Client: The target is type II secretion system protein H from an unclassified Pseudomonas: MNTKTIKGFTLHELLISTAIVSVLAWSMGPLGQVVAKQRLQAAHSELATLISMARWQAMTNTSRVTLCPLQDHGRCQLPWSGTLTTFIDNNGNRTLDPGEEIIASIKLPSHTTLTWRGMNPTHSLHFSGNGMTFVSNGTFTLCHTNIDETRRITLNKQGRLKSESLNSTCPH
My starting nanobody is: QVQLVESGGGLVQVGGSLRLSCVVSGSISDDYVVGWYRQAPGKRREMVADIIDENSKYYAGSVKGRFTISRDNAKKTSYLQMNNVKPEDTGVYYCRLSSLLGYWGQGTQVTVSS

A model of the two together, with the target as the first chain:
């Protein structure tokens, strides 16, 4: 193809451009599935990392650390969605008080559902200075509405994580 | 990819005021927690203020009532308004995004003189 002429589109250039757009358009469905799976995998990895970081910080600082969906006035409130935040919780009240340090946060992607099934209280995880979670053992289930894949993170009382993937859809 | 650039530092007299700015560039959600930290000579870096949203602002005890954190999401900019400054406020001020990777700015020097 000779590209030296720049005076508007030729019929050849229009046909080639239309063909390229058409090929791209019909291949969009499989790309959407791959992207959704990658986003779910990334969200799973970020959540596991956030939990591990909370435990590590509790042990390193010999302090209490809380992880939760942090809402207005520093309170942990359901649902487990949006921005998940972990913070130093010096008095262990599961509330971000003035002067308490935020360690890290993650943003859950759109079209994901995160649920927690575990011990009360269910709105937060708590790590003691020895890294144990005596009251925060349970299982996170993370899924994406557009794919048949569910990720689980199980947290035991010692603060250890176990991750797994299942071929299942988000509940409707 | 994500960069933070602080500005507005300088020399200020005791009891005076100074406003620091932190511009966030790159691909970032408006939901990220923004914080200001400082490091005085010979001391560890310490938290000064964090902002999650307009209703969720948190301050170190040493600056509460004197400093105000805010942000403008349209400009991707965080501000630290420093009022009634004291000699103890001297140091390098850093802005931070509290993501898992932890993004820091380069720092801006604040010097409080009598």
How does it sit?

Consultant: Every structure and change in binding here is a prediction, not a measurement. Numbering runs sequentially along each chain, with no antibody scheme.

The binder's CDR3 loop follows a target strand, with R96 hydrogen-bonding to the backbone of target I102 and I103, and S98 pairing backbones with target S105. Binder L100 nestles against the target's I106 and helical residues E46, T49, L50 and M53. Binder V33, D50 and I52 surround target I102, while binder Y58 rests on target G74 and L96. Binder D31 forms a salt bridge with target K107.

Client: Evaluate a binder mutant with D to E at position 53, S to I at 98 and S to R at 99: better, worse or equivalent?

Consultant: A better binder is predicted, and it becomes the current lead. I98 keeps a backbone hydrogen bond to target S105 and adds packing against target I102 and A104. Position 53 still has no stable contact, and R99, like the serine, only grazes the target. The added hydrophobic packing plausibly helps, but no edit is tested alone.

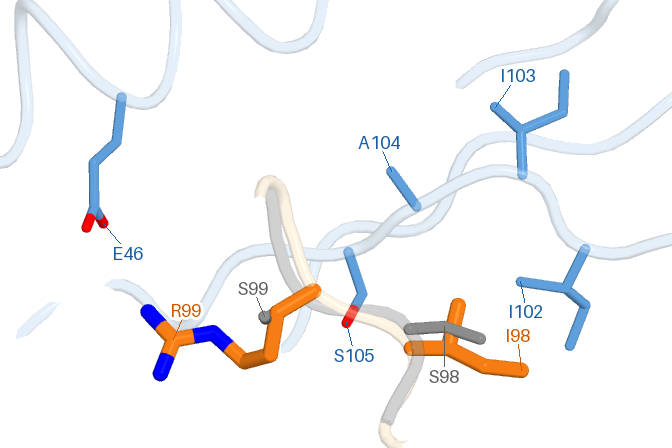
S to I at 98 and S to R at 99 near target I102, A104 and S105, with old side chains gray, new ones orange and target residues blue. Here and below, any dashes link polar atoms that lie close in one sampled model; the text counts only contacts that most of the models share.

Client: Does V to I at position 33 improve binding, or is it a liability?

Consultant: Neither; it's predicted to be about neutral, so valine stays. Valine skims target T83 and S105, whereas isoleucine leans on target I102. Binder E53 also comes close to target D72, and repulsion between these acids may offset the packing.

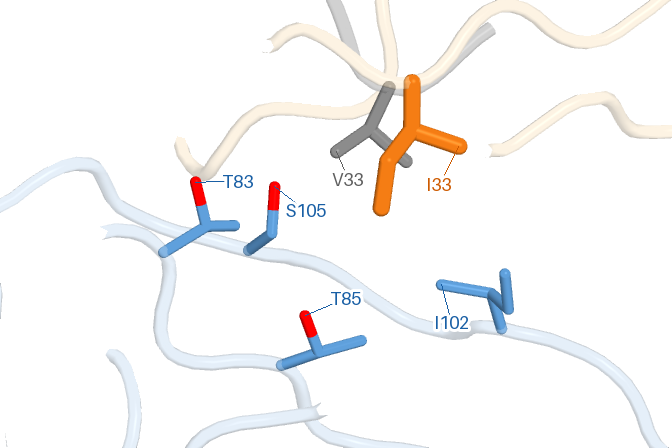
V to I at 33, with target T83, T85, I102 and S105.

Client: With L to K at position 100, is binding tightened or loosened?

Consultant: Greatly loosened, by the look of the prediction. Leucine sits against target L50, M53 and I106, while the mutant has no reliable placement. Burying a charge in that greasy patch is probably costly.

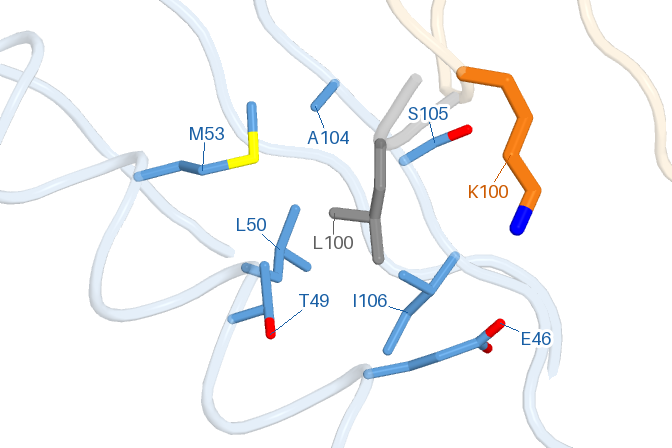
L to K at 100, overlaid on the current lead's pose near target L50, M53 and I106.

Client: Do R to Y at position 96 and L to S at 100 make a better or a worse binder?

Consultant: A far worse binder, as modelled. Arginine supplies a salt bridge to target E101 and a hydrogen bond to the target's I103 backbone. Tyrosine lacks the charge, and serine offers little of leucine's nonpolar surface. No convincing complex emerges, and either edit could be responsible.

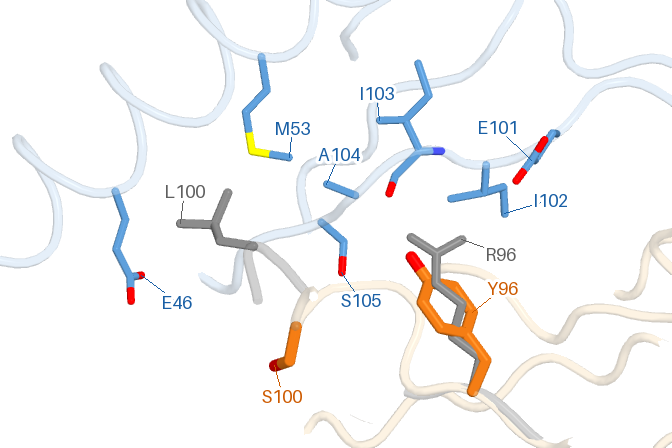
R to Y at 96 and L to S at 100, overlaid on the current lead's pose near target M53, E101 and I103.

Client: Estimate whether V to W at position 33 with R to T at 99 improves, impairs or maintains binding.

Consultant: The prediction is that it likely impairs binding. Both original residues only brush the target, and the mutant's placement is uncertain, so contacts don't explain this. Tryptophan might be too bulky, but the threonine could also matter.

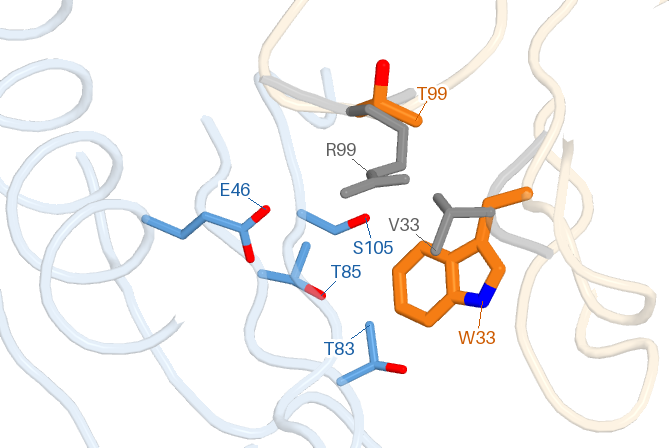
V to W at 33 and R to T at 99, with target E46, T83, T85 and S105.

Client: How does V to N at position 33 affect recognition of the target?

Consultant: Recognition is expected to suffer. Valine's faint contacts with target T83 and S105 reveal little, and the mutant has no dependable pose. Since isoleucine is tolerated, I infer that this spot prefers a modest hydrophobic side chain to a polar amide.

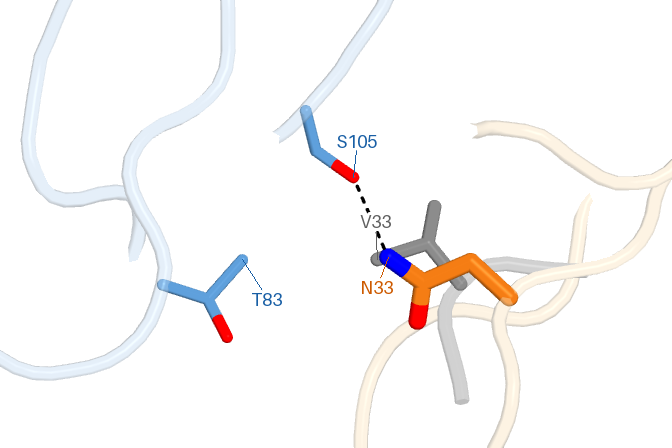
V to N at 33, with target T83 and S105.

Client: Evaluate I to K at position 52: better, worse or equivalent?

Consultant: A much worse binder is predicted. This CDR2 isoleucine lies against target L70 and I102, and with lysine no clear binding arrangement appears. Those hydrophobic partners presumably cannot compensate a charged group for the water it loses.

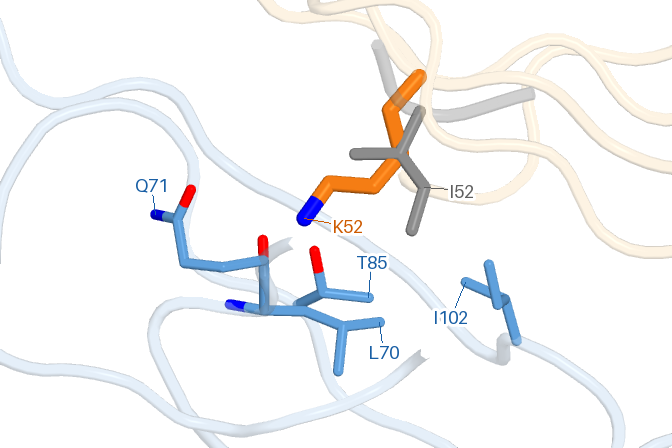
I to K at 52, overlaid on the current lead's pose near target L70 and I102.

Client: Do V to P at position 33, D to M at 50 and L to Q at 100 improve binding, or are they a liability?

Consultant: They're a large predicted liability, leaving no trustworthy pose. In the current lead, D50 contacts target I102 and L100 covers the patch between helix and strand. Glutamine brings polarity to that patch and proline may strain the binder's backbone, but the three effects can't be separated.

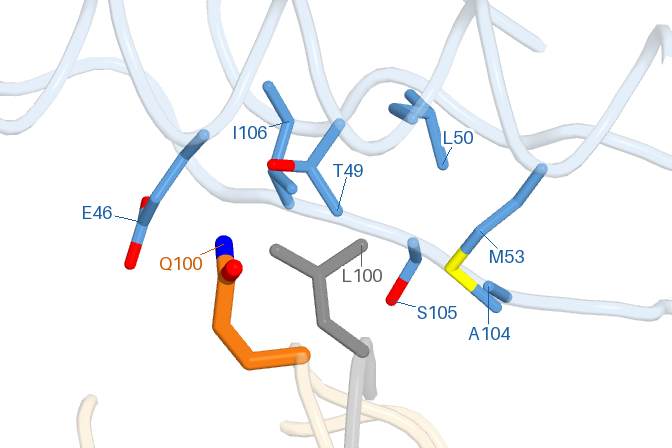
L to Q at 100, overlaid on the current lead's pose near target L50, M53 and I106.

Client: With N to S at position 55 and S to N at 56, is binding tightened or loosened?

Consultant: Tightened, going by the prediction, and this mutant becomes the current lead. Where S56 only skims target Q71 and D72, N56 hydrogen-bonds to the backbone of target L70. Position 55 still just grazes target D72. Nearby, binder I52 trades target I102 for T83, and binder Y58 loses its packing with target H73 and its hydrogen bond to target G74. Asparagine's longer reach may outweigh those losses, though the paired edits share the result.

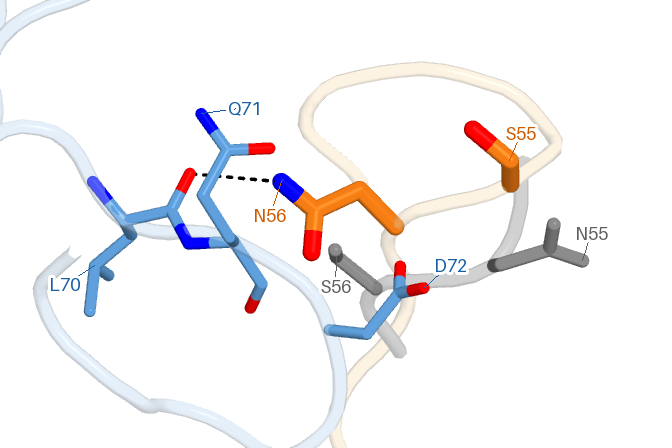
N to S at 55 and S to N at 56, with target L70, Q71 and D72.

Client: Assess whether I to W at position 98 makes a better or a worse binder.

Consultant: A far worse binder, by computation. Isoleucine fits against target I102 and A104 while its backbone bonds to target S105. The mutant can't be placed with confidence; I suspect the large ring won't fit so close to the strand.

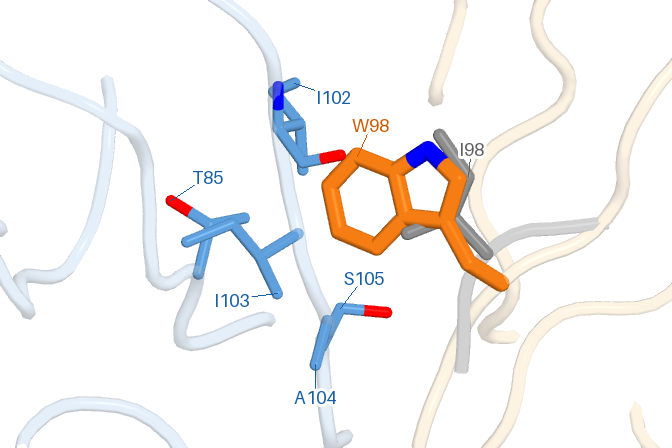
I to W at 98, overlaid on the current lead's pose near target I102, A104 and S105.

Client: Estimate the effect on binding of D to Y at position 50, R to I at 96 and R to Y at 99.

Consultant: They likely impair it, and the predicted loss is large. In the current lead, D50 meets target I102, while R96 and R99 form salt bridges with target E101 and E46, respectively. The mutant gives up both positive charges and adds two bulky rings. Without a credible pose, I can't say which matters most.

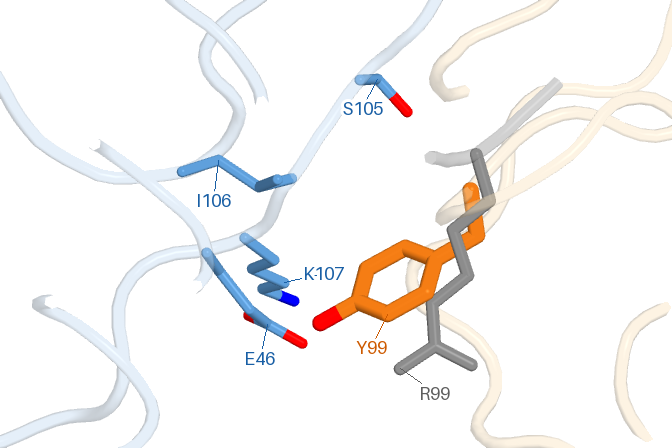
R to Y at 99, overlaid on the current lead's pose near target E46, S105 and K107.

Client: What happens to recognition with D to G at position 31, Y to R at 59 and R to H at 96?

Consultant: Predicted recognition suffers badly, and the mutant's contacts are unresolved. In the current lead, D31 rests on target K107 and Y59 hardly reaches target P98 and G99. Histidine, shorter than arginine and mostly neutral, would struggle to keep the bridge to target E101, though the other edits may contribute.

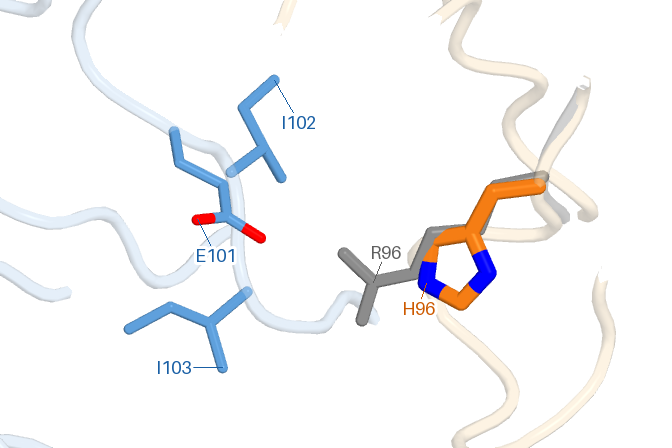
R to H at 96, overlaid on the current lead's pose near target E101, I102 and I103.

Client: Evaluate L to Q at position 100 alone: better, worse or equivalent?

Consultant: Far worse in predicted binding. Leucine covers the patch around target L50, M53 and I106 and pairs backbones with target S105, while glutamine yields no reliable complex. Glutamine is uncharged and similar in size, so this single edit suggests that the patch needs hydrophobic character.

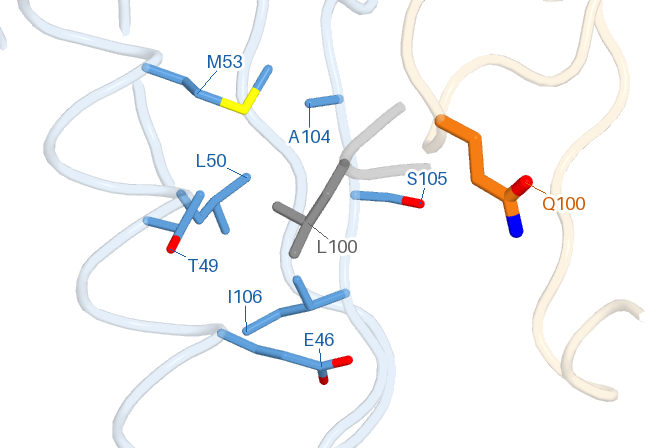
L to Q at 100, overlaid on the current lead's pose near target L50, M53, S105 and I106.

Client: Do R to K at position 96, I to G at 98 and L to T at 100 improve binding, or are they a liability?

Consultant: They're a severe liability in the prediction, with no settled pose. Lysine keeps the charge facing target E101 but lacks arginine's spread of hydrogen-bond donors. Glycine removes the side chain that meets target I102 and A104, and threonine is smaller and more polar than leucine. Any of these could hurt.

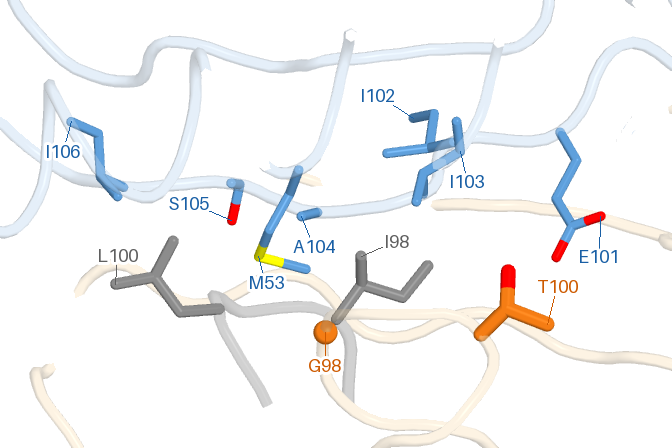
I to G at 98 and L to T at 100, overlaid on the current lead's pose near target M53, I102, A104 and I106.

Client: With G to S at position 102, is binding tightened or loosened?

Consultant: Greatly tightened, as modelled, making this the current lead. Glycine has no lasting contact, and serine only brushes target I103. However, binder R96 picks up a hydrogen bond to the backbone of target I102, and binder R99 pairs backbones with target S105. Serine is less flexible than glycine, so it may steady CDR3 along the strand.

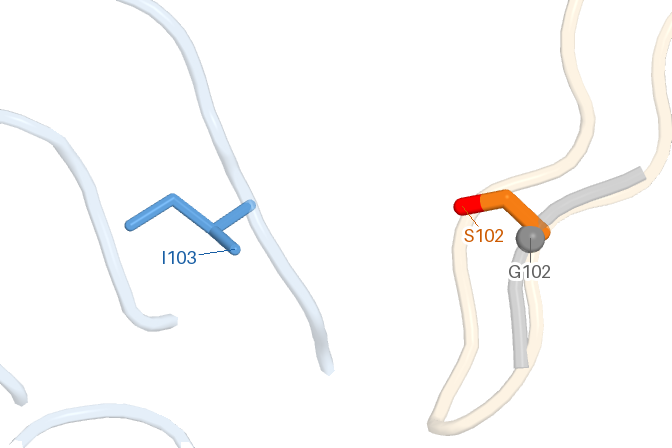
G to S at 102, with target I103.

Client: Does Y to D at position 58 make a better or a worse binder?

Consultant: A much worse binder is expected. Tyrosine lies across target L70, G74 and L96 and hydrogen-bonds to the backbone of target Q71. The mutant has no convincing placement, probably because a short, charged aspartate can't replace that broad ring.

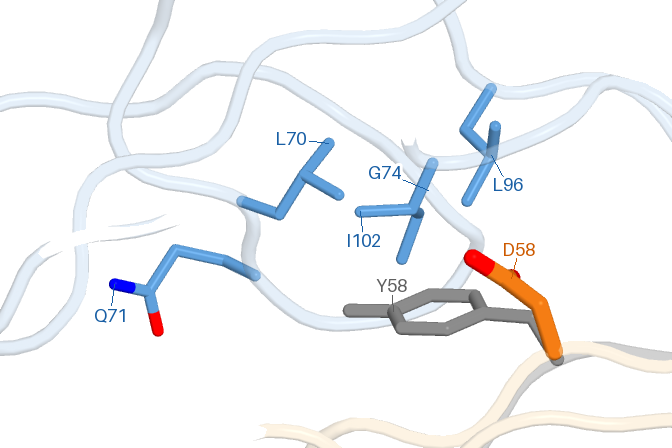
Y to D at 58, overlaid on the current lead's pose near target L70, Q71, G74 and L96.

Client: Which design is best overall?

Consultant: The current lead, which is predicted to bind far better than the start. It carries E53, S55, N56, I98, R99 and S102: QVQLVESGGGLVQVGGSLRLSCVVSGSISDDYVVGWYRQAPGKRREMVADIIEESNKYYAGSVKGRFTISRDNAKKTSYLQMNNVKPEDTGVYYCRLIRLLSYWGQGTQVTVSS

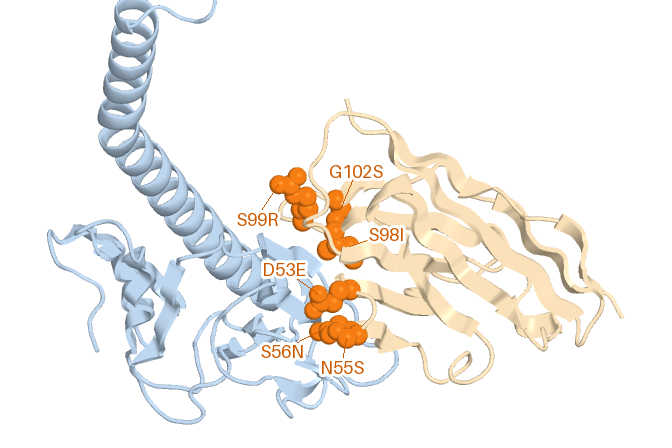
The whole final complex, with the target pale blue, the binder pale orange and side chains that differ from the start as orange spheres.

Client: What does this target want from a binder?

Consultant: The predictions favor a CDR3 that hydrogen-bonds along the target backbone at I102, I103 and S105. They favor leucine at binder position 100 for the hydrophobic patch, a medium aliphatic residue such as isoleucine at 98, and serine over glycine at 102. Arginine at 96 suits target E101, though it is only ever replaced alongside other edits.

In CDR2, they favor hydrophobic I52 and aromatic Y58 around target L70, plus the S55 and N56 pair, whose asparagine reaches that target residue's backbone. Binder position 33 accepts valine or isoleucine. The predictions argue against polar or charged residues at 100, lysine at 52, aspartate at 58, asparagine at 33 and tryptophan's bulk at 98.